Scientist: The target is a CheC domain protein from Bacillota. What surface does the nanobody cover?

Colleague: A mostly helical face, with a little strand and loop, where acidic side chains lie among hydrophobic patches. All the structures and binding outcomes here are computed, not measured.

Scientist: The target sequence is: MRAEYIRPFLAAAVEVLKTDFGVDRVERGELRIETSYYTTQEVTAIIGMTGEIEGTAMFGTNKTTARRMVEAVTGTLPPVFDELAESAFAEFGNVVCGRASMLFEQQGWQCTISPPTVVIGRGAIISNGGIQRLVVPLETPLGEVQLAVALRPAGQPARA

The starting nanobody is: EVQLVESGGGVVQPGGSLRLSCAASGFHFQYYRMSWVRQAPGKGPEWVSRIFAHTGIAYYADSVKGRFTISRDNSKNTLYLQMNSLRPEDTALYYCARWQAKKISIDSSSQGTLVTVSS

Predicted structure:
Amino acid sequence: MRAEYIRPFLAAAVEVLKTDFGVDRVERGELRIETSYYTTQEVTAIIGMTGEIEGTAMFGTNKTTARRMVEAVTGTLPPVFDELAESAFAEFGNVVCGRASMLFEQQGWQCTISPPTVVIGRGAIISNGGIQRLVVPLETPLGEVQLAVALRPAGQPARA
Amino acid sequence: EVQLVESGGGVVQPGGSLRLSCAASGFHFQYYRMSWVRQAPGKGPEWVSRIFAHTGIAYYADSVKGRFTISRDNSKNTLYLQMNSLRPEDTALYYCARWQAKKISIDSSSQGTLVTVSS
């Protein structure tokens, strides 16, 4: 799987964390390629992509980090993980993917994102339809957010 | 280039209503969280209201809660602020802005729209 498919998401995620969540520094972990089933984290946002690039993007974190993300935008730390924290994390995934799709369009690739789906609870298994995942953990003062993308060009050429 | 064009301001009596609009262009509006910011004469800028890009969840400064309603129409690239029960202290130049978590930032292309509340 090519690193070029995750780079627009990395750029967008770093930008969103800094500008929208006031994060001062984002440390990127090592890029990994995963071929097994994706296993959800405590809070996982899933966004589908369609068009000339297709597949899924997944953002994973824990409940404490999601609550801190709410605090970063509202000024108040929720005492428990609730629907607002779920919505804030869904919003993060949506905005990152939307901005990443804009970067793909600038490179000549048309794509559209789906509304985010949020899965609450560790250990749910997500199939990426045989597409390898590119995975990068992002370490922030709010906590770790894992970015994973399983993307491919749509309609592979018949020629080899 | 990013452009944010505010409109709908004017002179209104206390207790009146106004609806502000902000036409956005030069960026993919639907992927940006937005805010209204105001600056009263002789004061620094203050945020008034903020809205999520996708879910539409909105936040308000304490001074305007229950009186103002922020909304957006992503299909028209437009941000709105419905202002009801206006007070003299709401008199200010109103700007729309892309959300910034730690600071109030007004885009240099934004001219704002003036709201004057006077008897």

Numbering runs sequentially along each chain, with no antibody scheme. Each step mutates the best design so far, the reference, and is compared with it. What does R50K do, at the edge of the binder's CDR2 loop?

Colleague: Predicted affinity is about the same. Arg50 only grazes the target's Val73, and lysine finds no steady partner, so there seems little to lose. The binder's Tyr31 also drops its contact with target Met102. The starting design remains the reference.

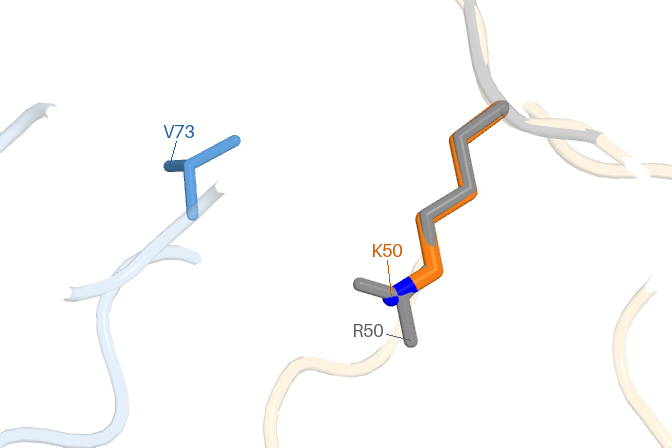
R50K beside target Val73, with the old side chain gray, the new one orange and target residues blue. Each close-up shows one of several predicted models, with close polar atoms joined by dashes; the discussion ignores those that don't recur across predictions.

Scientist: What about Y31W, in CDR1?

Colleague: The modelled interaction gets weaker. Tyr31 rests against the target's Gly98, Met102 and Ile113 and makes a backbone hydrogen bond to its Arg99. The tryptophan variant cannot be placed reliably, so its contacts offer no explanation.

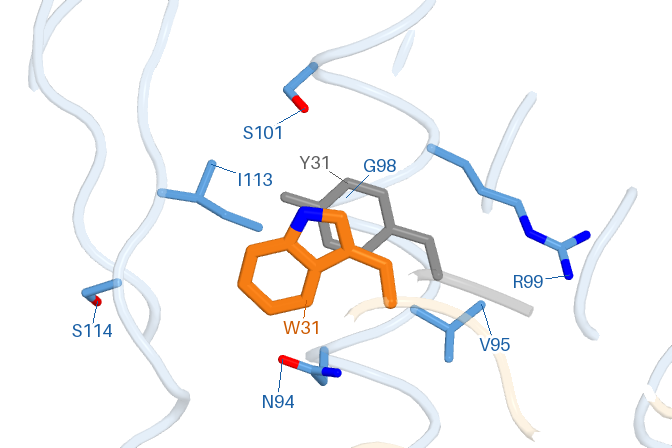
Y31W with target residues including Gly98, Arg99 and Ile113.

Scientist: And I57V, in CDR2?

Colleague: A predicted loss. Ile57 lies against the target's Leu84. Valine is a carbon smaller and may reach that leucine less well, though the variant's position is too uncertain to tell.

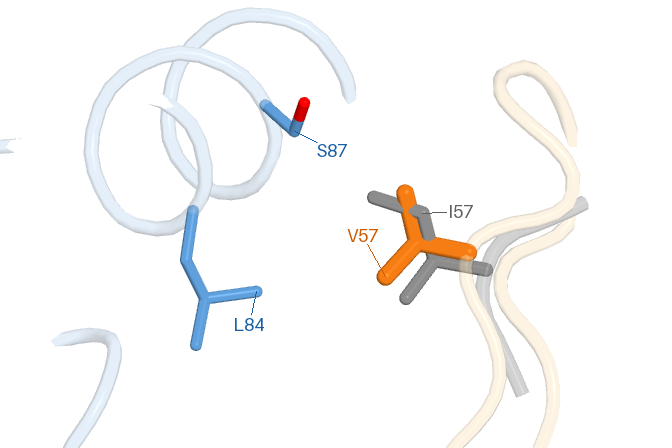
I57V near target Leu84 and Ser87.

Scientist: How does F52M fare, in the same loop?

Colleague: Predicted affinity is lower. The ring of Phe52 covers the target's Val73, Ala88 and Glu91. A flexible methionine may be a poor substitute for that flat surface, but there is no dependable model of how this variant sits.

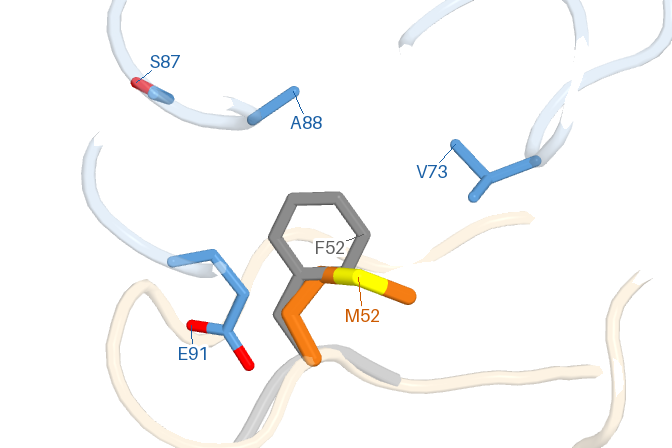
F52M, overlaid on the earlier design's pose, with target Val73, Ser87, Ala88 and Glu91.

Scientist: What happens when R50D reverses that position's charge?

Colleague: The modelled interaction holds level. Aspartate has no lasting contact where arginine brushed target Val73. Elsewhere, the binder's Thr55 meets target Ser87 and its Trp99 meets target Asp20, while its Arg33 loses contact with target Phe21 and Asp20, salt bridge included. The reference is unchanged.

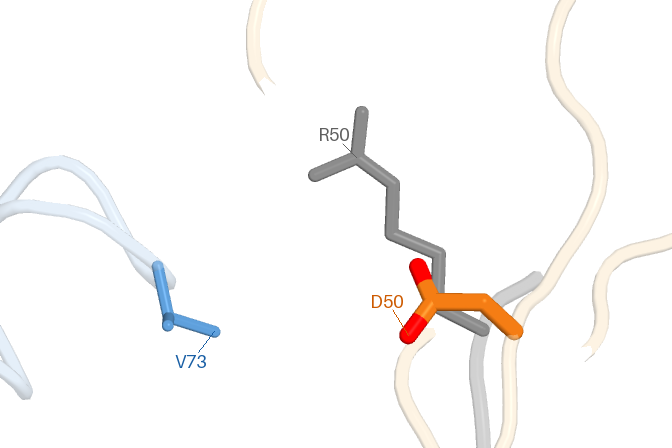
R50D beside target Val73.

Scientist: What about R33I, at the end of CDR1?

Colleague: A large predicted gain, and this becomes the reference. Arg33 touched the target's Asp20, Phe21 and Glu91, forming a salt bridge with Asp20 and a hydrogen bond to its backbone. Isoleucine keeps only the Glu91 contact. But the binder's Trp99 now lies against Asp20 and bonds to that backbone, and its Arg50 settles against target Val73, although its Thr55 loses a backbone hydrogen bond to Glu91. A compact side chain may let its neighbours fit better, and an exposed salt bridge often earns little because both charges must shed water.

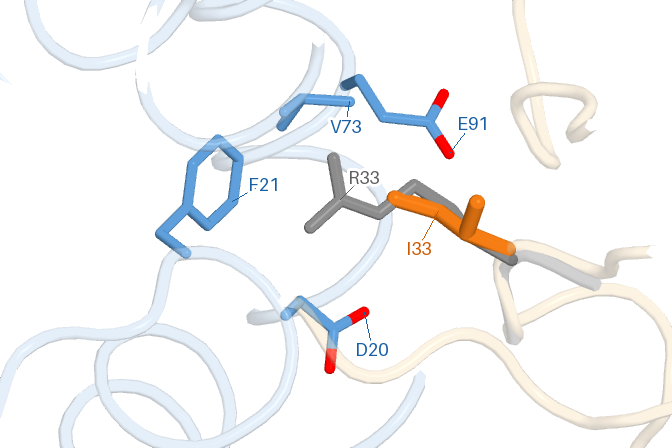
R33I among target Asp20, Phe21, Val73 and Glu91.

Scientist: With Ile33 in place, what does Q100H do in CDR3?

Colleague: Predicted affinity hardly moves. Histidine leans on the target's Thr19, which glutamine only skimmed, and binder Ile33 picks up target Asp20. The added contact brings no clear benefit, so Gln100 stays.

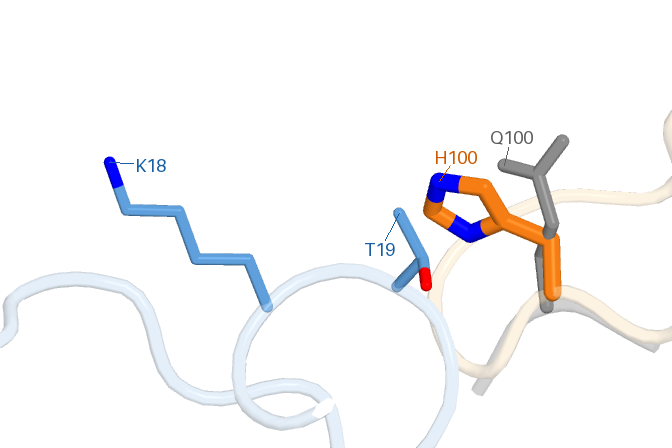
Q100H near target Lys18 and Thr19.

Scientist: And its neighbour, W99K?

Colleague: The modelled interaction gets much weaker. Trp99 pressed against the target's Asp20 and Val73 and hydrogen-bonded to the Asp20 backbone. Lysine holds none of this, and the binder's Lys102 loses its salt bridge to target Asp24. Apparently a positive charge near an acid cannot replace a broad ring carrying its own hydrogen-bond donor.

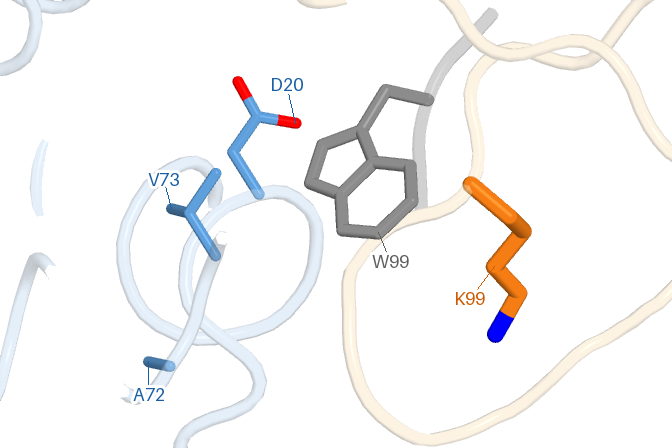
W99K with target Asp20, Ala72 and Val73.

Scientist: What does H28M change, in CDR1?

Colleague: Predicted affinity is essentially unchanged. Either side chain rests on the target's Met102, suggesting that this contact does not need a ring. His28 stays.

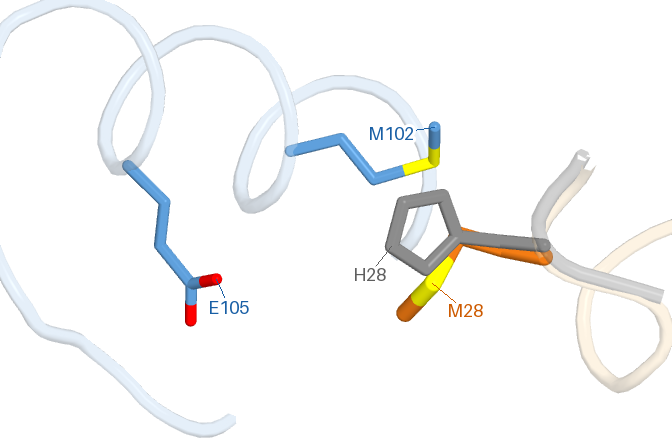
H28M near target Met102 and Glu105.

Scientist: And Q30L, two residues along?

Colleague: Neither a predicted gain nor a loss. Glutamine and leucine both scarcely reach the target's Asn94, so the added hydrophobic surface probably has nothing to cover. The mutation is not kept.

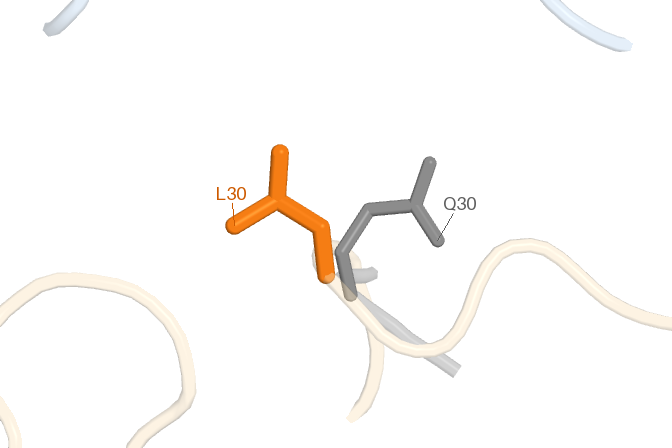
Q30L, with no target residue close enough to be drawn.

Scientist: Back in CDR2, how does F52S fare?

Colleague: Predicted affinity is far lower. In this reference Phe52 spans the target's Val73, Ser87, Ala88 and Glu91, whereas serine reaches only Glu91. The binder's Ile33 also loses Glu91, though its Thr55 regains a backbone hydrogen bond there. Together with the methionine result, this suggests that the patch needs the ring's bulk and shape.

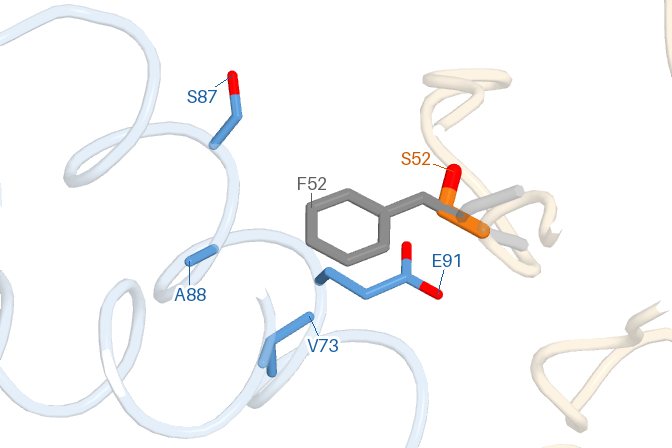
F52S with target Val73, Ser87, Ala88 and Glu91.

Scientist: What does Y31W do now that the binder carries Ile33?

Colleague: The modelled interaction is about as strong as the reference's. Tryptophan keeps tyrosine's contacts with target Gly98, Arg99 and Met102 and adds Asn94 and Ile113, while binder Ile33 gains target Asp20. The wider coverage gives no clear advantage, and Tyr31 stays.

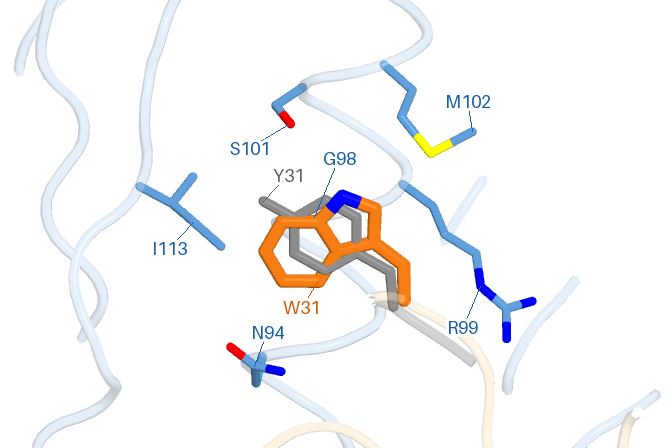
Y31W with target residues including Asn94, Gly98, Met102 and Ile113.

Scientist: What about T55N, in CDR2?

Colleague: The modelled interaction gets stronger, making this the reference. Thr55 only brushed the target's Ser87 and Glu91, while asparagine hydrogen-bonds to Ser87. Next door, binder His54 gives up target Pro115 but gains packing against Ala90 and Glu91 and another hydrogen bond to Glu91. The longer polar side chain plausibly helps seat the loop on this helix.

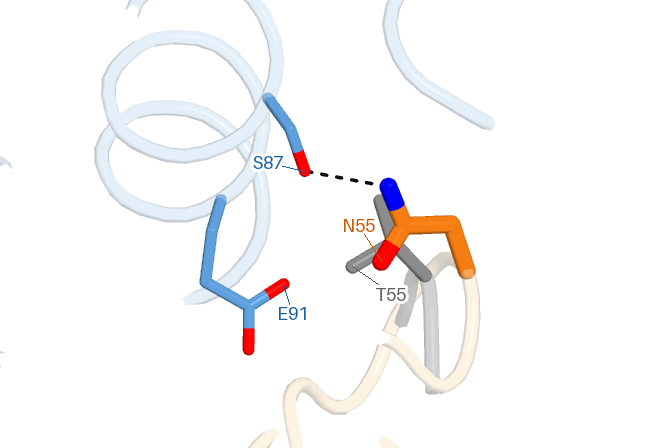
T55N beside target Ser87 and Glu91.

Scientist: And R50K, on top of Ile33 and Asn55?

Colleague: Predicted affinity is higher, and Lys50 joins the reference. By now Arg50 both touches the target's Val73 and hydrogen-bonds to its backbone. Lysine keeps just the bond, so the contacts do not explain the gain. This mutation was neutral in the starting design, so its effect appears to depend on its surroundings.

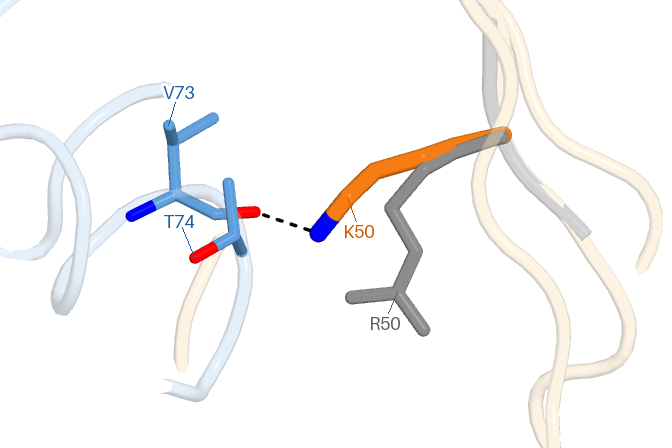
R50K near target Val73 and Thr74.

Scientist: What does I57L do in CDR2?

Colleague: It leaves predicted affinity about where it was. Leucine meets the target's Leu84 as isoleucine does. Given the earlier loss with valine, size may matter more than branching, though the backgrounds differ. Ile57 stays.

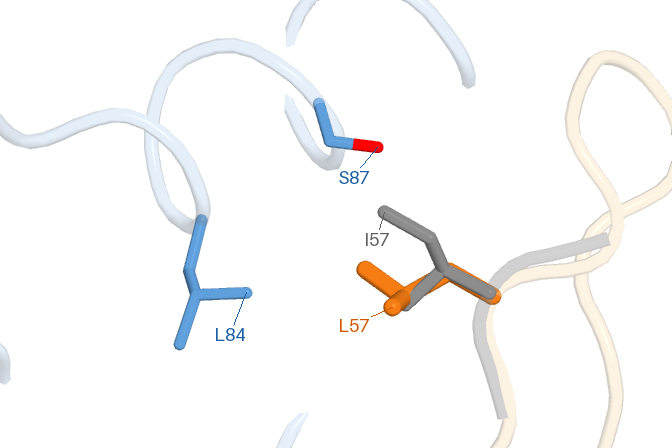
I57L near target Leu84 and Ser87.

Scientist: How does Y31W fare alongside Ile33, Lys50 and Asn55?

Colleague: It brings a large predicted loss. Tryptophan retains the contacts with target Gly98, Arg99, Met102 and Ile113 and adds Asn94. Farther off, binder Phe52 loses target Val73, binder Tyr59 gains target Val73 and Leu84, and binder Ile33 gains target Asp20. The bigger ring may shift the whole nanobody, but these contacts do not clearly explain why it costs so much in this background.

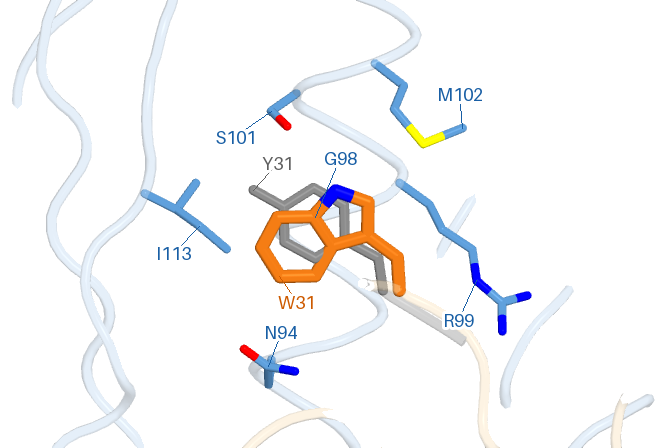
Y31W with target residues including Asn94, Arg99, Met102 and Ile113.

Scientist: What about H54F, in CDR2?

Colleague: The modelled interaction weakens. Phenylalanine keeps the backbone hydrogen bond to target Glu91 and the contacts with Asn94 and Pro116, and adds Pro115. It loses histidine's packing against Ala90 and Glu91 and the other hydrogen bond to Glu91, and binder Asn55 loses its bond to target Ser87. This spot seems to suit a ring that can hydrogen-bond.

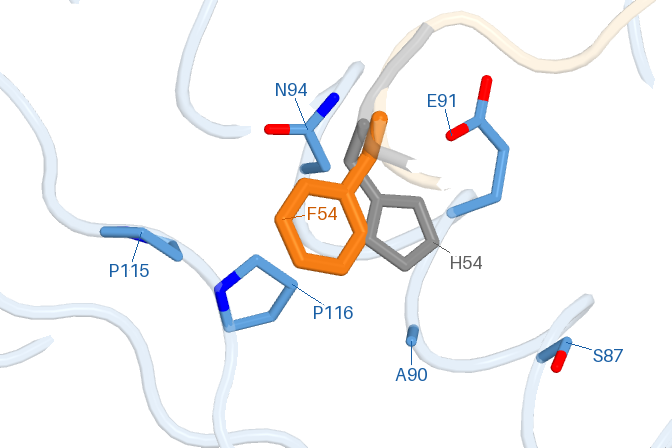
H54F with target residues including Ala90, Glu91, Asn94 and Pro116.

Scientist: And Q100F, in CDR3?

Colleague: Predicted affinity is lower. Phenylalanine lies against target Thr19, which glutamine hardly reached, and binder Lys50 gains packing against target Val73. Those added contacts leave the loss unexplained, and Gln100 stays.

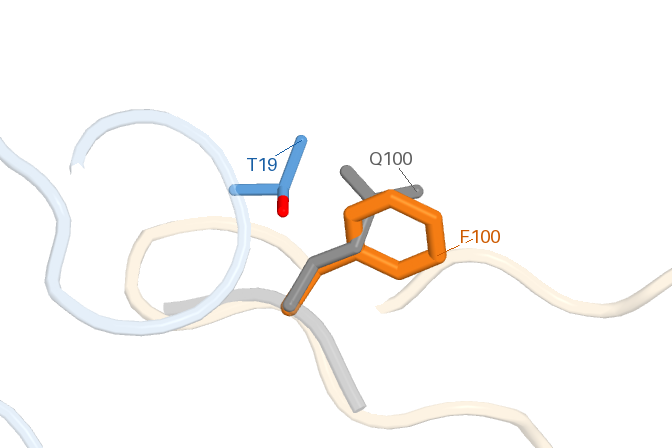
Q100F beside target Thr19.

Scientist: Which design comes out best overall?

Colleague: The one carrying R33I, T55N and R50K. Its predicted affinity is far higher than the starting design's, and its interface is modelled with confidence. Its sequence is: EVQLVESGGGVVQPGGSLRLSCAASGFHFQYYIMSWVRQAPGKGPEWVSKIFAHNGIAYYADSVKGRFTISRDNSKNTLYLQMNSLRPEDTALYYCARWQAKKISIDSSSQGTLVTVSS

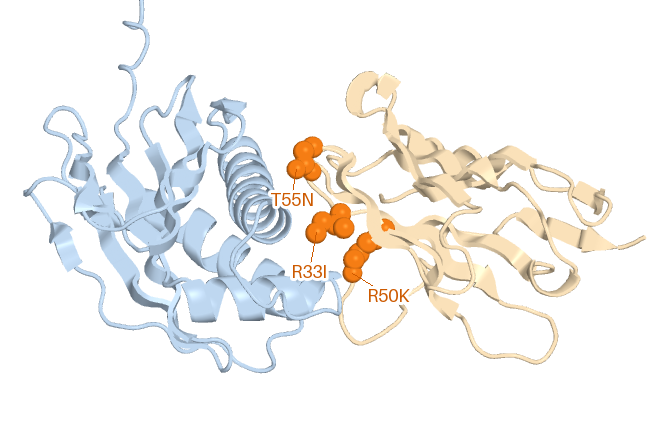
The whole final complex, with the target pale blue, the binder pale orange and the side chains changed by R33I, R50K and T55N as orange spheres.

Scientist: So what does this target want from a binder?

Colleague: The predictions favor two aromatic anchors: the binder's Phe52 over target Val73, Ser87, Ala88 and Glu91, and its Trp99 against target Asp20, bonding to the backbone. Near them, a compact hydrophobic isoleucine at binder position 33 is much preferred to arginine.

Around that core, they favor hydrogen-bonding side chains on the binder: His54 for target Glu91, Asn55 for target Ser87 and, with the other mutations present, Lys50 for the backbone of target Val73. Binder position 57 suits isoleucine or leucine against target Leu84, and position 31 suits tyrosine over target Gly98, Met102 and Ile113. Binder positions 28 and 30 tolerate the mutations tried.

The predictions argue against replacing either anchor with a smaller or charged side chain, shortening position 57, putting tryptophan at 31, or putting phenylalanine at 54 or 100. Extra contacts alone are a poor guide here, and a mutation's predicted effect can change once other positions do.